Nanobody mutations against CLIP-associating protein 1-like

The target, CLIP-associating protein 1-like from Neognathae birds (possibly a single domain of it): MEPAGMDYFCDQVQQKDVGRRMQVGQELLEYLSDPARSSDLEQDQQRLDKVIDELTGWVNSSNFKVALLGLDVLGAFVDRLSGRFKPYIGTVLLPLIDRMGDAKDQVREQAQNLILKLMDEAAPPM

The starting nanobody (VHH): EVQLQESGGGLVQAGGSLRLSCAASGSLSGILVRGWYRQAPGKQREVVAVITKTGLELYVDSVKGRFTISRDNAKNTVYLQMNSLKPEDTAVYYCNVVKRGPGSEFEWGKGTLVTVSS

The site is a largely helical surface running from target Lys86 to Ala122, followed by a loop from Ala123 to Met126. In the starting design, CDR1 lies against target Leu93, Leu94 and Met119, while CDR2 reaches Ile97, Met100, Gln112, Ile115, Leu116 and Met119. CDR3 hydrogen-bonds to the target backbone at Pro87 and Gly90 and rests on several nearby side chains. The nanobody framework covers target Met119, Asp120 and the loop.

Residues are numbered sequentially along each chain, without an antibody numbering scheme. All structures and effects described here are computed predictions, not measurements. Each trial mutates the best design so far, which I call the template, and is compared with it.

Trial 1. Mutating leucine 58 to histidine in CDR2 is predicted to be strongly deleterious. In the template, Leu58 sits against target Gln112, Ile115 and Leu116, whereas with histidine the model cannot place the nanobody reliably. There are no trustworthy new contacts to inspect, but a polar, flat ring is plausibly a poor substitute for an aliphatic side chain on this mostly oily patch. Leu58 stays.

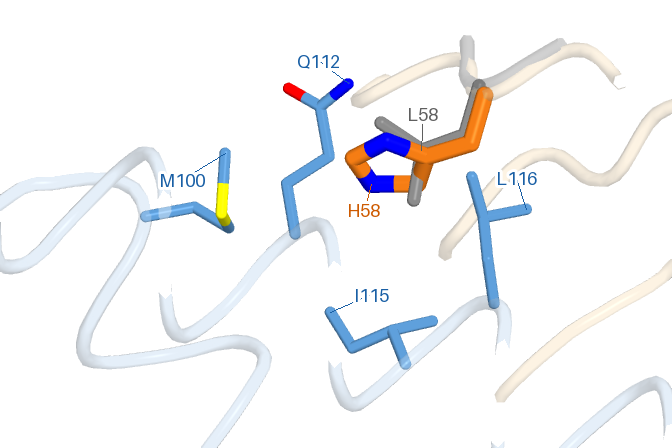
Leucine 58 to histidine, overlaid on the template's pose near target Met100, Gln112, Ile115 and Leu116, with the old side chain gray, the new one orange and target residues blue. Here and below, any dashes link polar atoms that lie close in one sampled model; a bond that most other predictions lack is treated as absent in the text.

Trial 2. With serine 104 to tryptophan in CDR3, the nanobody is far less likely to bind, by the model. Ser104 hydrogen-bonds to the backbone of target Gly90, and the mutant has no dependable docked arrangement. Tryptophan removes the hydroxyl and adds a great deal of bulk where the loop runs close to the target's main chain. Either change could be responsible, and the mutation is dropped.

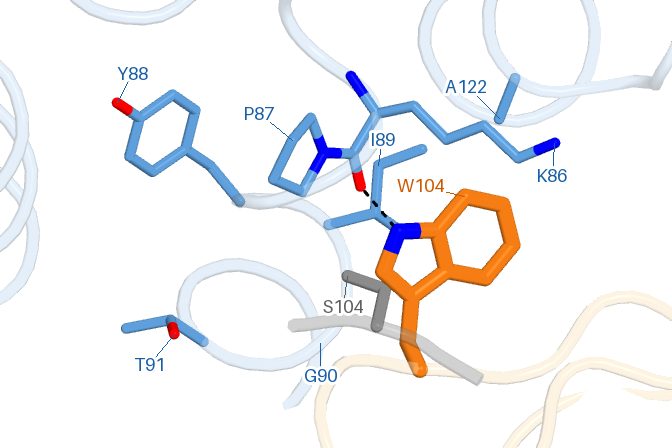
Serine 104 to tryptophan, with target Lys86 through Thr91 and Ala122.

Trial 3. Changing valine 33 to isoleucine in CDR1 reduces predicted binding. Isoleucine touches the same target residues as valine, Leu93 and Met119, while the neighboring nanobody Leu32 loses contact with target Leu94. The extra carbon finds no new partner, so my guess is that it crowds a space that is already filled. The template keeps Val33.

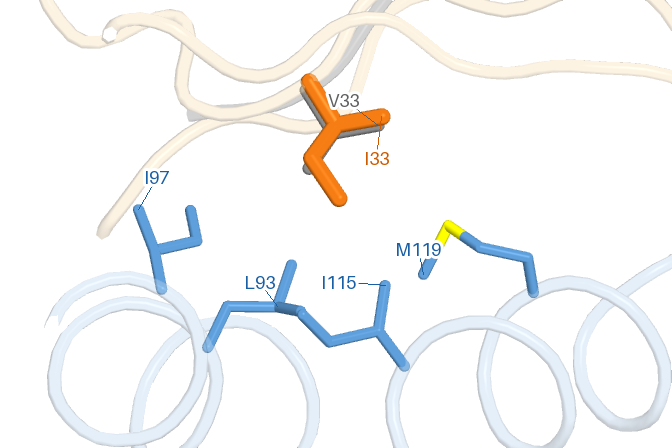
Valine 33 to isoleucine, among target Leu93, Ile97, Ile115 and Met119.

Trial 4. Glutamate 57 to threonine in CDR2 is predicted to be beneficial. Neither side chain makes a lasting contact with the target, so the effect is probably indirect. Next door, nanobody Leu58 gains a contact with target Met100, which could mean that threonine, a good strand former, positions this stretch better. Removing a negative charge may also matter. Nanobody Leu32 again loses target Leu94, so that loss alone is unlikely to explain trial 3. Thr57 joins the template.

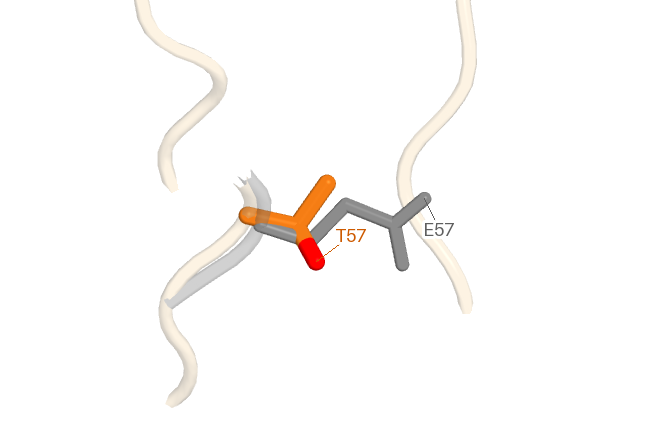
Glutamate 57 to threonine, with no target residue near enough to draw.

Trial 5. Predicted binding falls sharply with valine 33 to proline. Valine rests on target Leu93 and Met119, but the proline mutant yields no convincing complex. Proline lacks a backbone NH and restricts the chain's geometry, so it may distort the end of CDR1 despite being similar to valine in size. It is not carried forward.

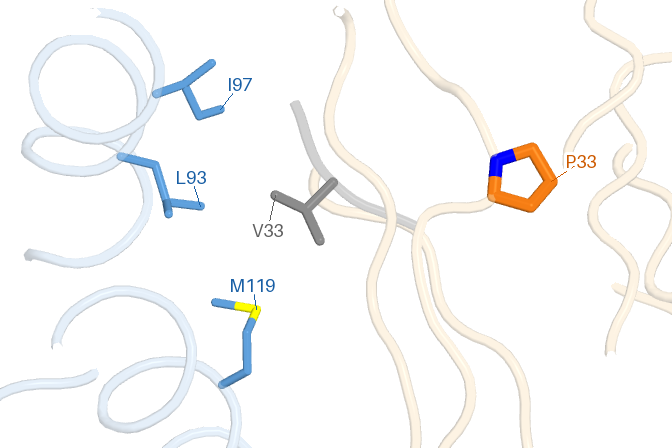
Valine 33 to proline, overlaid on the template's pose beside target Leu93, Ile97 and Met119.

Trial 6. The valine 33 to leucine mutant is predicted to bind more weakly. Leucine still meets target Leu93 and Met119, and nanobody Val47 gains a backbone hydrogen bond to target Asp120. In CDR3, however, Gly101 loses its backbone hydrogen bond to target Gly90, and Phe106 comes away from target Lys86. Together with the isoleucine result, this suggests that a longer side chain at 33 shifts how the nanobody sits. Val33 remains.

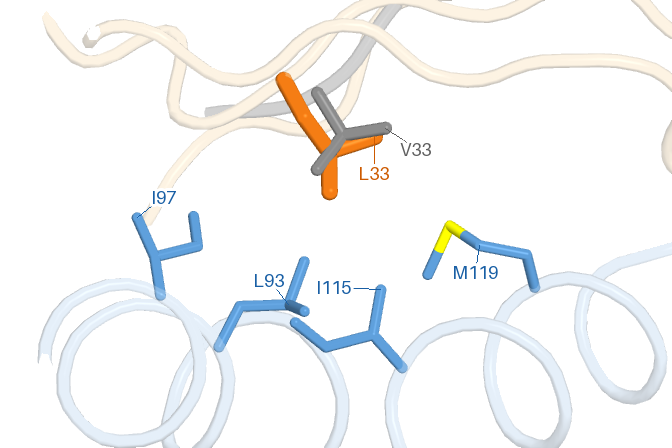
Valine 33 to leucine, shown with target Leu93, Ile97, Ile115 and Met119.

Trial 7. Arginine 100 to alanine in CDR3 improves predicted binding. Arginine only grazes target Gly90 and Leu94, and alanine just brushes Gly90, so no new contact accounts for the gain. A long, charged side chain with no salt-bridge partner may simply be a burden at the edge of a nonpolar surface. Ala100 goes into the template.

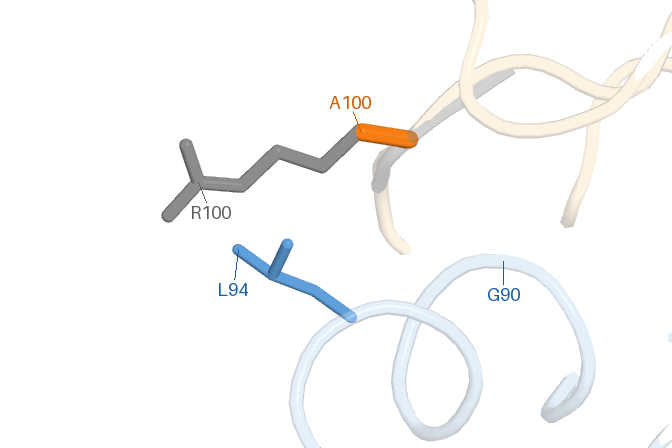
Arginine 100 to alanine, next to target Gly90 and Leu94.

Trial 8. The model makes binding much less likely with threonine 52 to aspartate in CDR2. In the current template, Thr52 touches target Ile97 and Met100. Aspartate keeps only Ile97, and although nanobody Leu32 regains target Leu94, that does not compensate. The likely cost is taking water away from a carboxylate and pressing it against hydrophobic side chains. The mutation is discarded.

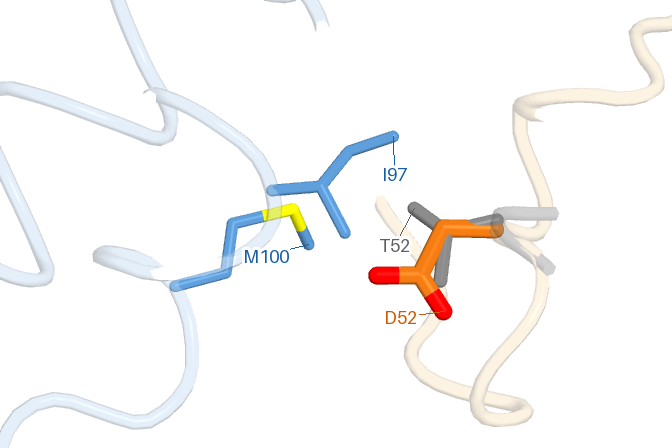
Threonine 52 to aspartate, facing target Ile97 and Met100.

Trial 9. Threonine 52 to methionine is predicted to be neutral. Methionine holds both of threonine's partners, target Ile97 and Met100, and nanobody Val33 recovers a contact with target Met119 that had lapsed in the template. Position 52 apparently has room for a longer side chain and can do without a hydroxyl, which points to charge as the problem with aspartate. With nothing gained, Thr52 stays.

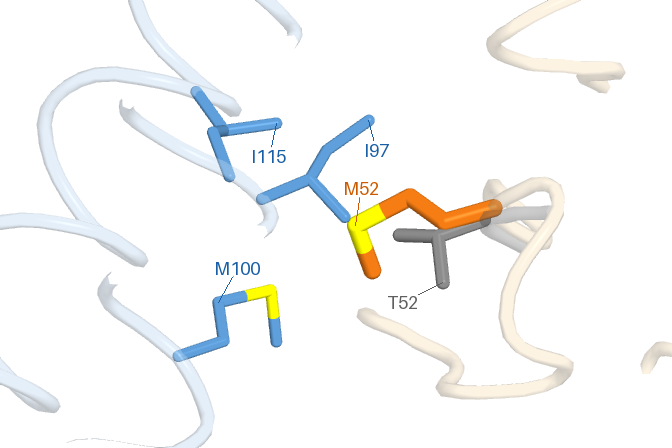
Threonine 52 to methionine, with target Ile97, Met100 and Ile115.

Trial 10. Predicted binding is essentially unchanged by phenylalanine 106 to leucine in CDR3. Phenylalanine contacts target Ile89 and Ala122 in this template, while leucine keeps Ala122 and trades Ile89 for Lys86. Lysine's hydrocarbon stem can serve as a packing surface, so this may be an even exchange, and an aromatic ring seems unnecessary. The template is left as it is.

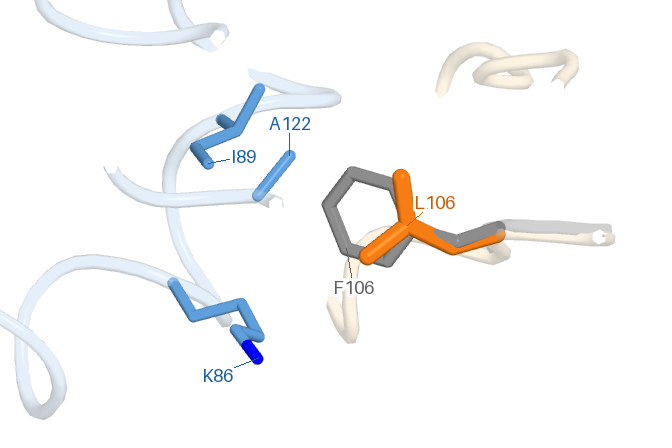
Phenylalanine 106 to leucine, near target Lys86, Ile89 and Ala122.

Trial 11. With leucine 56 to isoleucine in CDR2, the nanobody is about as likely to bind as before, by the model. Both isomers lie against target Met100. Nanobody Thr52 and Leu58 lose their own contacts with that methionine, while Val33 picks up target Met119. Either aliphatic shape seems to cover Met100 adequately, and Leu56 is retained.

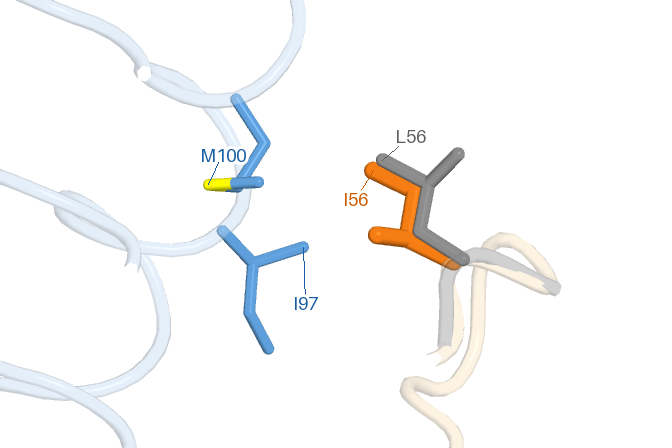
Leucine 56 to isoleucine, alongside target Ile97 and Met100.

Trial 12. Two CDR3 mutations together, lysine 99 to proline and phenylalanine 106 to tryptophan, are predicted to be neutral. Position 99 only skims target Gly90 in either form. Tryptophan keeps target Ile89 and Ala122 and adds Lys86 and Met119, and nanobody Leu32 regains target Leu94. Meanwhile, nanobody Gln44, Arg45 and Thr52 lose their packing against target Met126, Pro124 and Met100, respectively. Gains and losses may cancel, though the two mutations cannot be judged separately. Neither is kept.

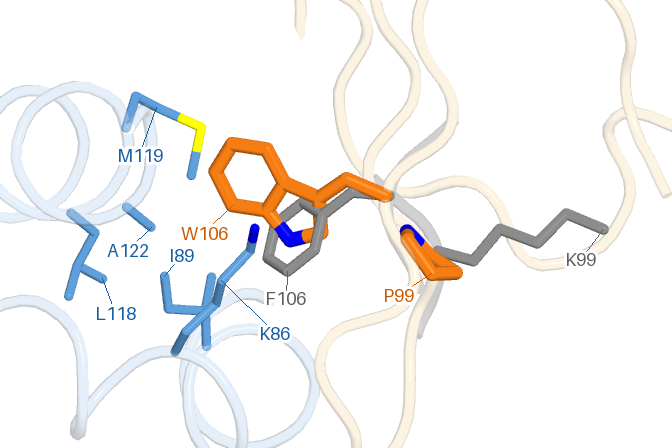
Lysine 99 to proline and phenylalanine 106 to tryptophan, with target Lys86, Ile89, Leu118, Met119 and Ala122.

Trial 13. Leucine 58 to isoleucine makes no real difference to predicted binding. Isoleucine preserves the contacts with target Met100, Gln112, Ile115 and Leu116. Set beside the histidine result, this suggests that the patch needs aliphatic character more than a particular branching pattern. The template keeps Leu58.

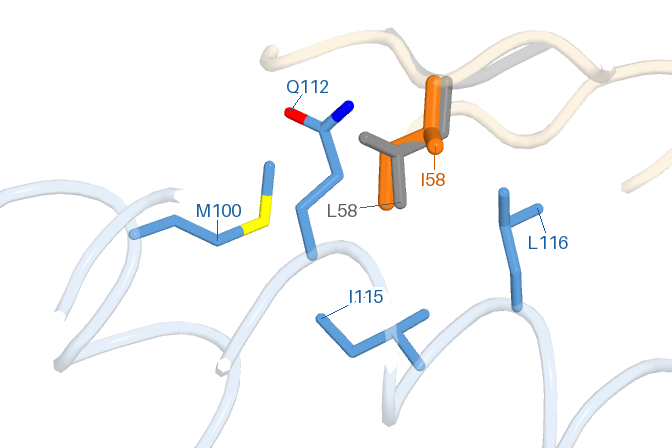
Leucine 58 to isoleucine, against target Met100, Gln112, Ile115 and Leu116.

Trial 14. The tyrosine 59 to valine mutant, also in CDR2, is predicted to bind about as tightly as the template. Tyrosine has only a glancing contact with target Leu116, and valine has no consistent contact at all, though nanobody Val33 again picks up target Met119. Position 59 appears to contribute little to the interface. Tyr59 stays.

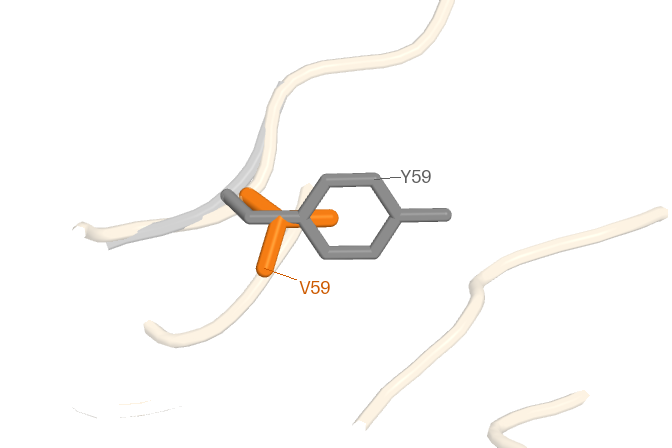
Tyrosine 59 to valine, with no target residue within drawing range.

Trial 15. Combining valine 33 to threonine with phenylalanine 106 to isoleucine is predicted to be beneficial. Threonine, close to valine in size and shape, keeps the contact with target Leu93. Ile106 holds target Ala122 and exchanges Ile89 for Lys86. Elsewhere, nanobody Leu32 regains target Leu94, and Ser104 gains a hydrogen bond to the backbone of target Tyr88. CDR3 may be settling more snugly against the helix, but this trial alone cannot say which mutation helps. Both enter the template.

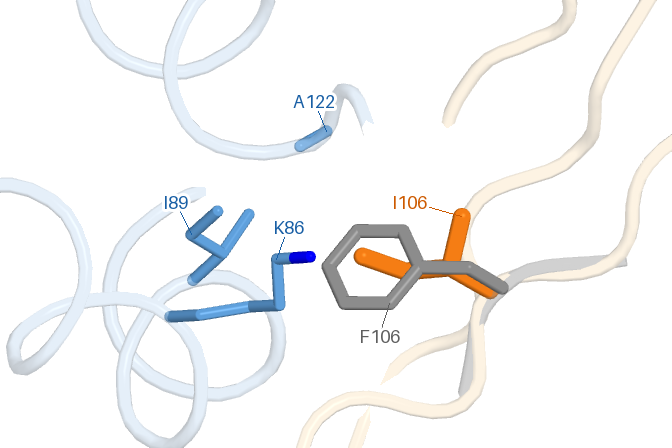
Phenylalanine 106 to isoleucine, with target Lys86, Ile89 and Ala122.

Trial 16. Predicted binding is reduced by leucine 32 to tryptophan in CDR1. Leucine spans target Leu93 and Leu94, whereas tryptophan touches only Leu94, and nanobody Ser104 loses its hydrogen bond to target Tyr88. The broad, rigid ring probably cannot nestle against both leucines and may disturb CDR3 as well. Leu32 is kept.

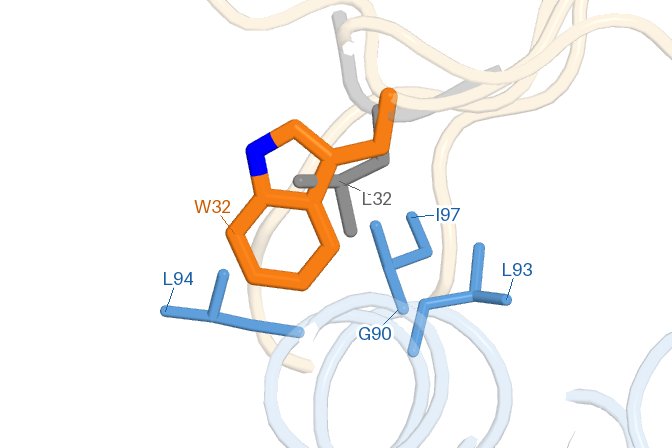
Leucine 32 to tryptophan, beside target Gly90, Leu93, Leu94 and Ile97.

Trial 17. Threonine 52 to proline leaves predicted binding about where it was. Proline maintains the contacts with target Ile97 and Met100, and nanobody Thr54 now also reaches Ile97. This agrees with the idea that various uncharged side chains suit position 52, and the backbone here seems to accept proline, unlike at 33. Thr52 remains in the template.

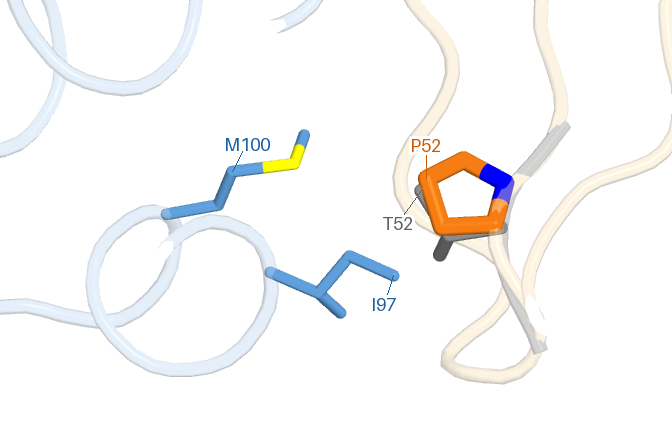
Threonine 52 to proline, next to target Ile97 and Met100.

Trial 18. Changing isoleucine 106 to phenylalanine, with Thr33 left in place, is predicted to be deleterious. The ring keeps target Lys86 and Ala122 and adds Ile89. Nanobody Ser104, however, loses its hydrogen bond to target Tyr88 and gains a backbone-to-backbone one with Pro87. This isolates position 106: alongside Thr33, isoleucine is favored over phenylalanine, perhaps through how it seats the loop. Leucine gives no such gain in trial 10, so branching near the backbone or the pairing with Thr33 may matter. Ile106 stays.

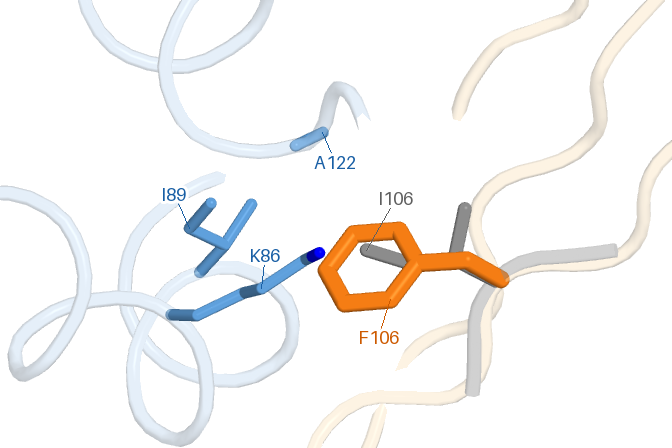
Isoleucine 106 to phenylalanine, among target Lys86, Ile89 and Ala122.

The best design overall comes from trial 15 and carries valine 33 to threonine, glutamate 57 to threonine, arginine 100 to alanine and phenylalanine 106 to isoleucine. It is predicted to bind much more tightly than the starting nanobody, with a confidently modelled interface.

Final sequence: EVQLQESGGGLVQAGGSLRLSCAASGSLSGILTRGWYRQAPGKQREVVAVITKTGLTLYVDSVKGRFTISRDNAKNTVYLQMNSLKPEDTAVYYCNVVKAGPGSEIEWGKGTLVTVSS

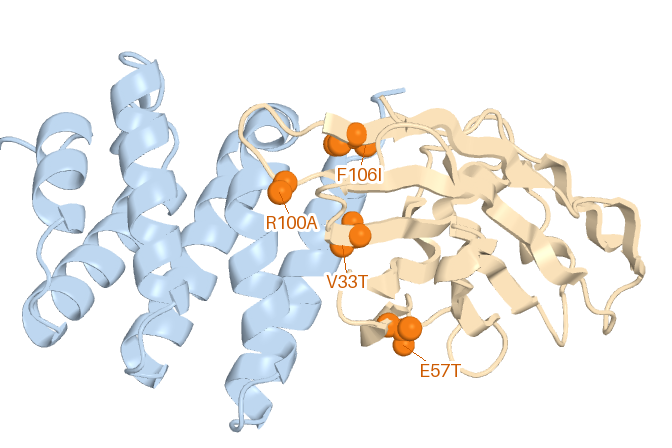
The final complex, with the target pale blue, the nanobody pale orange and the side chains that differ from the start as orange spheres.

For this target, the predictions favor a binder that covers the hydrophobic helical surface with modestly sized, uncharged side chains. In CDR1, that means leucine at 32 across target Leu93 and Leu94, and something valine-sized at 33 against Leu93. Threonine serves there in the final design, though its own contribution is not isolated. In CDR2, leucine or isoleucine at 56 and 58 covers target Met100 and the patch of Gln112, Ile115 and Leu116. Position 52 accepts threonine, methionine or proline against target Ile97 and Met100.

In CDR3, the modelled interface relies on Gly101, Gly103 and Ser104 hydrogen-bonding to the target backbone between Lys86 and Gly90, with isoleucine preferred to phenylalanine at 106 against target Lys86 and Ala122. Nanobody Val50 and Val98 rest on target Met119, and framework residues Tyr37, Gln44, Arg45, Val47 and Trp108 hold the stretch from target Met119 to Met126, though no trial tests these positions. At the margins, the predictions prefer threonine at 57 and alanine at 100 to the original charged residues.

The model argues against aspartate at 52, histidine at 58, tryptophan at 32 or 104, and proline, leucine or isoleucine at 33. Extra bulk brings no predicted gain in these trials, even where it reaches more of the target.